# Fitting an antibody to an RnlA/LsoA toxin domain

An aspartate sits in a loop just past the end of a helix, close to a second acidic residue and a phenylalanine. It marks the site examined here on a bacterial toxin RNase RnlA/LsoA DBD domain-containing protein from the unclassified Microgenomates group. The sequence may represent just one domain of that protein.

Target: MPGPITIKLDEQQPWFQYLTPDQKALVRQSFVLLNRERTNRQPAFTDYSFVIFPLAKAYEGFIKKFLFDLDIIGQAAYESDHFRIGKSLNPDLSPRYRDPDWVVDRLDRLCGTIKSQSYSQLLWQTWKACRNQLFHYFPHHQRSLSLKEAEDRLGQLIQTMEITLNCPAFTRVTSSDTIQP

Starting antibody Fv: VH: DVQLQESGPSLVKPSQTLSLTCSVTGDPELVPNLSWIRKFPGNRLEYMGYVDYDGNTYYNPSLKSRISITRDTSKNQYYLDLNSVTTEDTATYYCANRSLSYWGQGTLVTVSA VL: DIVLTQSPATLSVTPGNSVSLSCRASQSVDTELHWYQQKSHESPRLLIKYASWRLSGIPSRFSGSGSGTDFTLSINSVETEDFGMYFCQQSLEWPVTFGGGTKLEIK

In silico complex, binder last:
């Protein structure tokens, strides 16, 4: 197994090129924070989750944009303050609460699976690990992240975005029609 | 895979309404939002507008109240109406998905007296 | 509306040579710039998304670059099947707009 790899932002990668200008700015901010902490060892912080939050926010925007570009959600939902990842992609949401904004089945029908994991599961698990679970405070079980753990979460967010853009419904080339009577 | 096919008259007189149909066959889930695009003589392309999954419409301001895009989801058919046409509306008309990755074959409509 | 200006309007090339097609935006479109090919009597075909992302099934001789206002579509070693019209398109701001096109023709 290769050892830990220092993550570096490559703005030429398709996942970054896909992002909106605001989302790109958020990704850059996470890397500015990461690089400053790598090169400036004073003072040490107890928790480095602040490094993750801008990219996690961009990831939330990425999910909305991706769902919109696949036509899984409409313009109104895409622009709405009320569209929530915690509801829309939660595979454990009780069936009685599943309304048209619950998109798990539609997403998985269009994108299928990768290595026995559905795309909705991948997106959901990454969101939980990199955003949702970081907001909880447990009095007897703290969730503090080292700088290395924060870097690993940035890598996870990026890898998930890279994989997600390989969804077949998103990458398919439409054949040009050639008509030769 | 999905197929898009435009149909309608090839000749329309000025001041009339140009009416076209786009039929979607194959996998219609690949085109839940349907757009219309036209290519003028001289190869200029114009995105005319689209209708989304929820039935909302989004029109190019250049066409304002002249354009209407509607749909019949039970038939997987979409309709373009362009009112009060002039010879400047002579173009090849295409239907496509909103992100323009799936296109119909196009139909030439000539507006002539 | 964002105006996309493509140059040159016509590009004559001998098969086997390489070419570059330019698209310039009237204001920044960041990376929301896409490239289409349209051969005679065919519908447009999407080649490149987001400035540089070549779709699967598009030959590797096609590549895109640029961000902001200046974009380039490059074709390395042009083949006879590549002749036709090439359009850029931006998706950052409504309404979606296209460039005026570059005609690639045999020299």
């Amino acid at each position: 197994m290769p050892g830990p790899i220092t993550i570096k932002l490559d703005e030429q990668q398709p996942w970054f090129q896909y992002l909106t200008p605001d989302q790109k700015a958020l990704v850059r901010q996470s890397f500015v924070l990461l690089n400053r902490e790598r090169t400036n060892r004073q003072p040490a912080f107890t928790d480095y989750s602040f490094v993750i939050f801008p990219l996690a926010k961009a990831y939330e925007g990425f999910i909305k944009k991706f769902l919109f570009d696949l036509d899984i959600i409409g313009q109104a939902a895409y622009e709405s303050d009320h569209f929530r990842i915690g509801k829309s992609l939660n595979p454990d949401l009780s069936p009685r609460y599943r309304d048209p904004d619950w998109v798990v089945d539609r997403l998985d029908r269009l994108c299928g699976t990768i290595k026995s994991q559905s795309y909705s599961q991948l997106l959901w698990q990454t969101w939980k690990a990199c955003r949702n679970q970081l907001f909880h405070y447990f009095p007897h079980h703290q969730r503090s992240l080292s700088l290395k753990e924060a870097e690993d979460r940035l890598g996870q967010l990026i890898q998930t975005m890279e994989i997600t853009l390989n969804c077949p419904a998103f990458t398919r080339v439409t054949s040009s029609d050639t008509i030769q009577p | 895979d999905v197929q898009l096919q435009e149909s309608g008259p090839s000749l329309v007189k000025p001041s009339q309404t140009l009416s076209l149909t786009c039929s979607v066959t194959g996998d219609p889930e690949l085109v839940p939002n349907l757009s219309w695009i036209r290519k003028f003589p001289g190869n200029r392309l114009e995105y005319m507008g689209y209708v989304d999954y929820d039935g909302n419409t989004y029109y190019n301001p250049s066409l304002k109240s002249r354009i209407s895009i509607t749909r019949d989801t039970s038939k997987n058919q979409y309709y373009l109406d362009l009112n009060s046409v002039t010879t400047e509306d002579t173009a090849t008309y295409y239907c496509a998905n909103r992100s323009l990755s799936y296109w119909g074959q196009g139909t030439l409509v000539t507006v002539s007296a | 509306d964002i105006v996309l200006t493509q140059s040159p309007a016509t590009l004559s090339v001998t098969p086997g040579n390489s070419v570059s097609l330019s698209c310039r935006a009237s204001q920044s479109v960041d990376t929301e710039l896409h490239w289409y090919q349209q051969k005679s009597h065919e519908s447009p075909r999407l080649l490149i998304k987001y400035a540089s992302w070549r779709l699967s099934g598009i030959p590797s001789r096609f590549s895109g670059s640029g961000s902001g206002t200046d974009f380039t579509l490059s074709i390395n070693s042009v083949e006879t099947e590549d002749f036709g019209m090439y359009f850029c398109q931006q998706s950052l701001e409504w309404p979606v707009t296209f460039g005026g096109g570059t005609k690639l023709e045999i020299k």

All structures and outcomes below are computed predictions, plausible but unverified by experiment. Numbering runs sequentially along each chain, not by an antibody convention. Antibody residues are labelled heavy or light, and the others belong to the target.

The aspartate is D71, and its neighbours on the helix are F68 and D69. The starting heavy chain meets this region and continues along the loop to Q75. The light chain faces the helical stretch from P14 to K24, along with K65, and reaches L165, F170 and the loop beyond. Each mutant is compared with the current lead, which at first is the starting antibody.

## Heavy N33Y and heavy R98G

Heavy N33Y in CDR-H1, together with heavy R98G in CDR-H3, is predicted to destabilize the complex severely. In the starting antibody, heavy N33 hydrogen-bonds to D71. Heavy R98 forms salt bridges with D69 and D71, lies against F68 and hydrogen-bonds to its backbone.

The mutant cannot be placed reliably on the target, so there are no new contacts to read. Glycine removes the positive charge facing the aspartates, and tyrosine puts a large ring where a small amide fitted. Either could be responsible, and neither is kept.

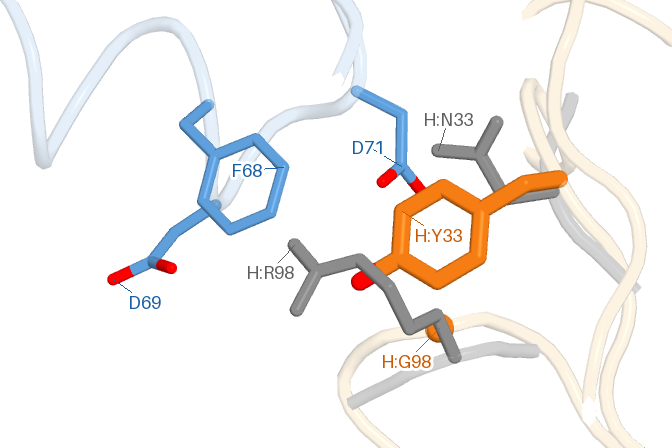
Heavy N33Y and R98G are laid onto the earlier pose beside F68, D69 and D71, with old side chains gray, new ones orange and target residues blue. These views use one predicted model apiece and draw its polar contacts as dashes; the text goes by what most predictions agree on, which may be fewer bonds.

## Light S52I

Light S52I, in CDR-L2, is expected to enhance affinity greatly. The serine only grazes Q17, whereas isoleucine rests against the ring of P14. Proline offers a nonpolar surface, and covering it with a branched hydrocarbon is a likely source of the gain.

Nearby, light K49 and light Y50 settle against F170 and D69, respectively. The mutant comes out ahead even though heavy R98 loses its salt bridge to D69, and it becomes the current lead.

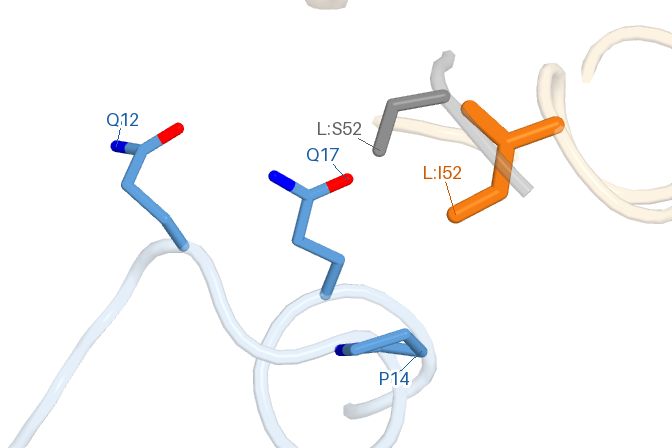
Light S52I is shown with Q12, P14 and Q17 of the target.

## Heavy E29Q and light E32Y

Combining heavy E29Q in CDR-H1 with light E32Y in CDR-L1 is predicted to be highly damaging. Both glutamates form salt bridges in the current lead, heavy E29 with R109 and light E32 with K65. The replacements can hydrogen-bond but carry no charge, and the mutant has no trustworthy binding pose.

Lost charge pairing is a reasonable explanation, although the bulk of the tyrosine may matter too. The blame cannot be divided between the changes, and both glutamates stay.

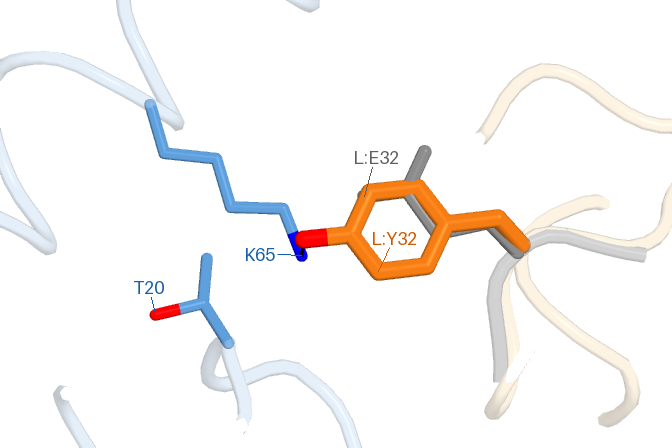
Light E32Y is shown near T20 and K65 of the target.

## Heavy S99Y and heavy Y102R

A pair of CDR-H3 changes, heavy S99Y and heavy Y102R, is predicted to be harmful. The serine lies at the fringe of D69 and D71, and its tyrosine replacement presses against D69 and F170. At heavy 102, arginine keeps the old contact with T174 but gives up V173.

The antibody also shifts on the target. Light I52 moves from P14 to Q17, and light L55 leaves T171. Making room for the new ring may cost good packing elsewhere, though the arginine could also contribute. The lead is unchanged.

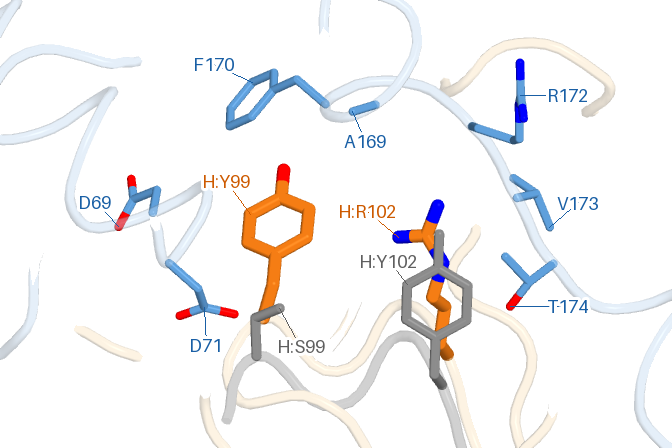
Heavy Y102R and S99Y are shown with D69, D71, A169, F170 and R172 through T174.

## Heavy Y53W and light I52M

With heavy Y53W in CDR-H2 and light I52M in CDR-L2, the mutant is expected to have reduced affinity. Heavy Y53 lies along I73 and G74 and hydrogen-bonds to the G74 backbone. Tryptophan abandons these contacts and meets the target's P100 instead, perhaps because its larger ring fits the loop poorly.

Light M52 still touches P14, so the more visible disruption is on the heavy side. A flexible methionine could nevertheless cover the proline less well than isoleucine. Both changes are dropped.

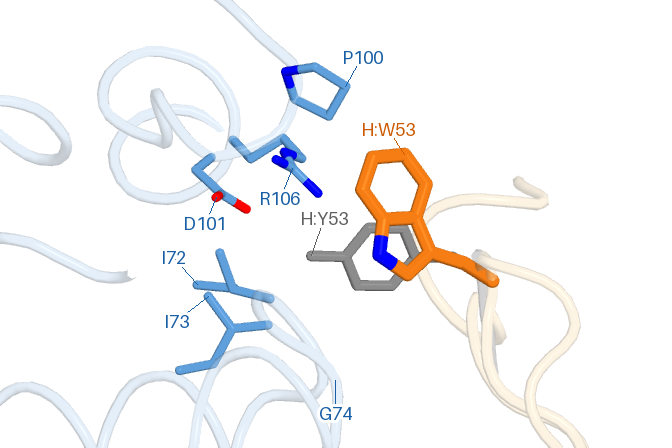
Heavy Y53W is shown among I72, I73, G74, P100, D101 and R106.

## Heavy R98H

On its own, heavy R98H is predicted to be very damaging. Histidine stays against F68 but loses the hydrogen bond to its backbone and the salt bridge with D71. It is shorter than arginine and mostly uncharged at neutral pH, which makes it a poor substitute beside an acidic loop.

Heavy N97 picks up a hydrogen bond to D71 and heavy Y50 leans on Q75, but these evidently fail to compensate. The arginine stays.

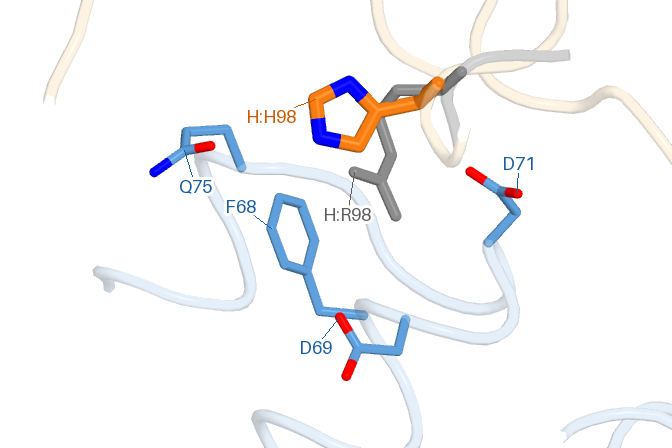
Heavy R98H is shown with F68, D69, D71 and Q75.

## Light W53M

Light W53M, in CDR-L2, is predicted to stabilize the complex. Tryptophan and methionine touch the same nonpolar cluster of P14, Y18 and F170, so the partners alone do not explain the gain.

A slimmer, more flexible side chain may let the surrounding loops seat better. Consistent with that, light I52 adds contact with Q17, light L55 reaches R172 and light T31 hydrogen-bonds to K24, although heavy Y102 slips off V173. The methionine joins light I52 in the current lead.

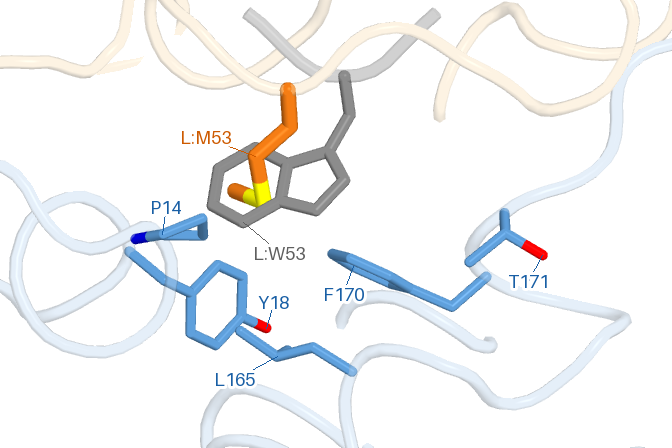
Light W53M is shown with P14, Y18, L165, F170 and T171.

## Heavy L30F

Heavy L30F, in CDR-H1, is predicted to be tolerated, with no real gain. The leucine only brushes L110, while phenylalanine makes fuller contact with it. That is a sensible hydrophobic pairing, but it may be too peripheral to matter. The lead keeps its leucine.

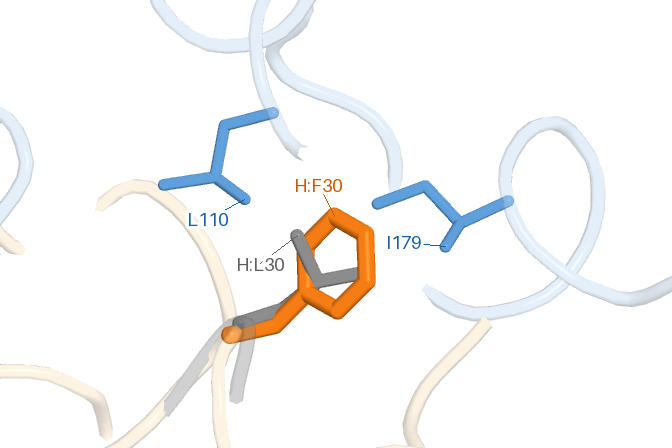
Heavy L30F is shown beside L110 and I179.

## Heavy Y102S

Shrinking a CDR-H3 side chain with heavy Y102S is expected to leave affinity about the same. In the current lead the tyrosine makes only glancing contact with T174, and serine sits against that threonine and hydrogen-bonds to it. The ring appears dispensable, and the new bond may simply replace one to water. The change is not adopted.

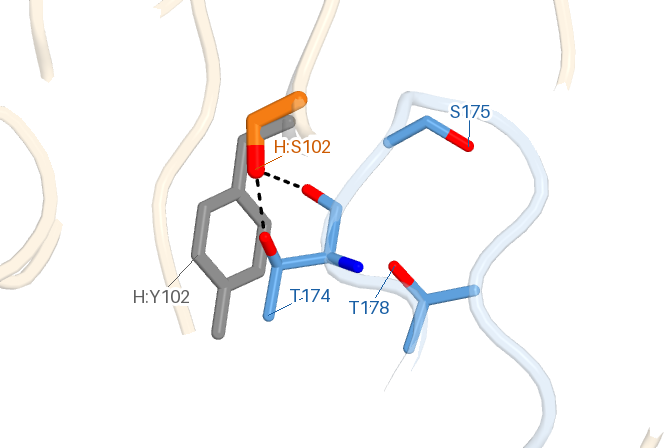
Heavy Y102S is shown with T174, S175 and T178.

## Light A51L and light L55F

Enlarging two CDR-L2 residues, through light A51L and light L55F, is predicted to destabilize the complex. At light 51, leucine makes no more of Q17 than alanine does, and both hardly reach it. Light L55 nestles against T171, R172 and V173, whereas phenylalanine loses V173.

The pose shifts, and heavy Y102 and light S56 form new hydrogen bonds with R172. Extra bulk at either changed position may be displacing the loop from a better fit. Neither change is carried forward.

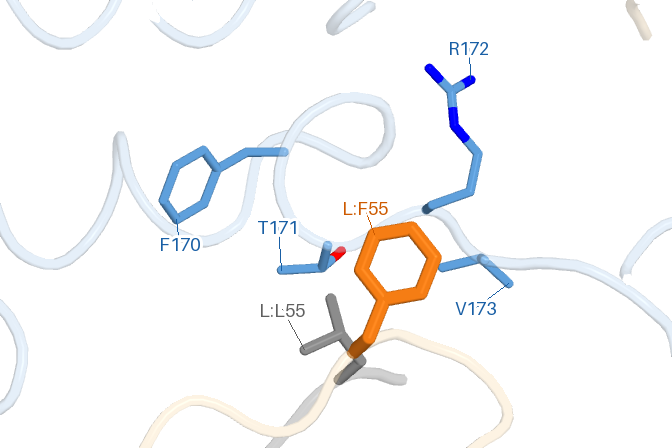
Light L55F is shown against the target segment from F170 to V173.

## Heavy P32G

Heavy P32G, in CDR-H1, is predicted to be harmless but no improvement. Proline rests against D71 and has no backbone NH to offer it. With glycine there, the backbones of both heavy G32 and heavy N33 hydrogen-bond to D71, and heavy R98 regains its salt bridge to D69.

Those gains may be offset by the lost proline contact and a floppier loop. The lead stays as it is.

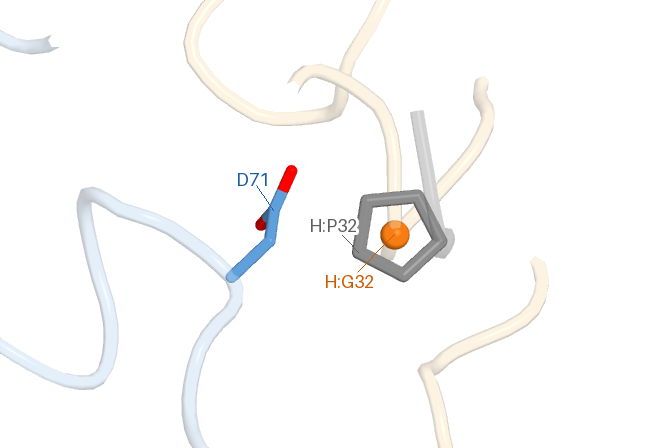
Heavy P32G is shown next to D71.

## Light L55E

The single change light L55E is expected to reduce affinity. Glutamate forms a salt bridge with R172 but gives up the leucine's packing against T171, R172 and V173. Small contacts gained elsewhere, including light L92 with P21, do not rescue it.

An exposed ion pair is probably worth less here than a snug nonpolar fit. The phenylalanine mutant also loses V173, which fits that reading. Leucine is retained.

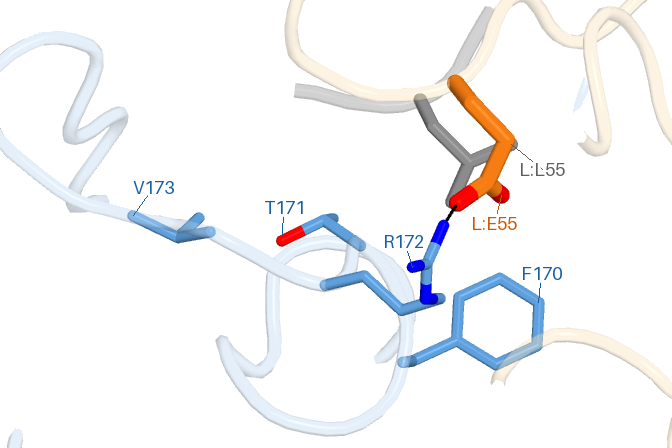
Light L55E is shown with F170, T171, R172 and V173.

## Heavy R98L

Heavy R98L is predicted to be severely harmful. Like histidine, leucine preserves contact with F68 while losing both the hydrogen bond to its backbone and the salt bridge to D71.

Since an aromatic and an aliphatic replacement fare alike, covering F68 seems insufficient. The position appears to need arginine's long reach and charged, hydrogen-bonding tip, and the lead keeps it.

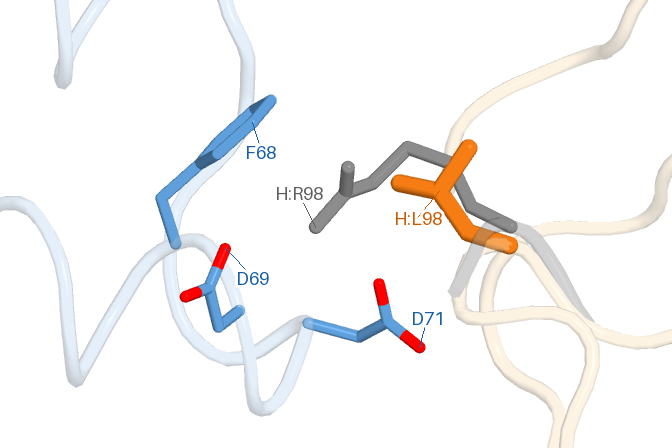
Heavy R98L is shown with F68, D69 and D71.

## Heavy P32K and heavy Y53L

Together, heavy P32K and heavy Y53L are predicted to be advantageous. Lysine keeps the proline's contact with D71 and adds a backbone hydrogen bond to it, as does neighbouring heavy N33. In CDR-H2, leucine covers I73 and G74, where the current lead's tyrosine touches only I73, and heavy D52 gains a hydrogen bond to the Q75 backbone.

Heavy R98 switches its salt bridge from D71 to D69, and heavy E29 loses its bridge to R109. Glycine at heavy 32 makes the same backbone bonds without benefit, so those bonds are unlikely to be the whole explanation. The lysine side chain, the leucine or both may supply the gain. The pair enters the current lead.

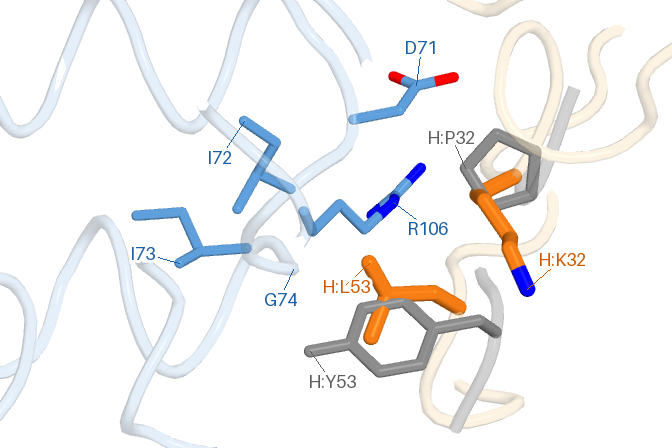
Heavy Y53L and P32K are shown with D71, I72, I73, G74 and R106.

## Heavy S101A

For heavy S101A, in CDR-H3, the predicted stability of the complex is essentially unchanged. The serine lies against V173 and uses its backbone to hydrogen-bond with T174, while alanine only skims R172 through T174. Hydrogen bonds from heavy W103 to T174 and from heavy S99 to D69 also disappear.

The contacts do not explain why so much can be lost at so little cost, though the loop around T174 may be mobile. The serine stays.

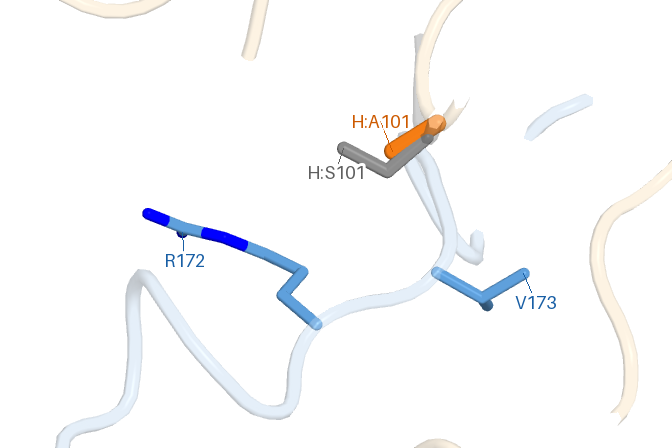
Heavy S101A is shown near R172 and V173.

## What this target wants from a binder

The best design carries light S52I, light W53M, heavy P32K and heavy Y53L. Its interface is modelled with confidence, and its expected affinity is far higher than that of the starting antibody.

Final sequence: VH: DVQLQESGPSLVKPSQTLSLTCSVTGDPELVKNLSWIRKFPGNRLEYMGYVDLDGNTYYNPSLKSRISITRDTSKNQYYLDLNSVTTEDTATYYCANRSLSYWGQGTLVTVSA VL: DIVLTQSPATLSVTPGNSVSLSCRASQSVDTELHWYQQKSHESPRLLIKYAIMRLSGIPSRFSGSGSGTDFTLSINSVETEDFGMYFCQQSLEWPVTFGGGTKLEIK

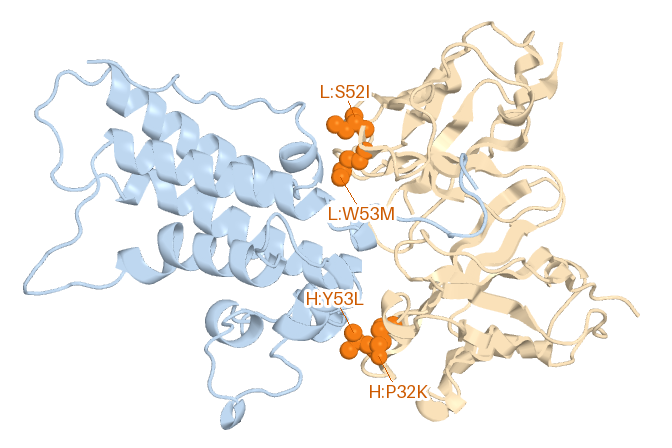
The final complex is shown with the target pale blue, the antibody pale orange and the side chains that differ from the start as orange spheres.

The predictions favor arginine at heavy 98, where it can hydrogen-bond to the F68 backbone and pair with D69 or D71. On the light chain they favor moderately sized nonpolar side chains: isoleucine at 52 over P14, methionine at 53 between P14 and F170, and leucine at 55 against T171 and V173.

With evidence only from paired changes, they also favor lysine at heavy 32 beside D71, leucine at heavy 53 over I73 and G74, and keeping heavy N33 and the glutamates at heavy 29 and light 32. Heavy 30, 101 and 102 look permissive for the substitutions tried.

The main things to avoid are neutral replacements for heavy R98 and trading the packing of light L55 for a salt bridge. Larger aromatic residues deserve caution too, since none of the mutants that introduce one is predicted to bind better.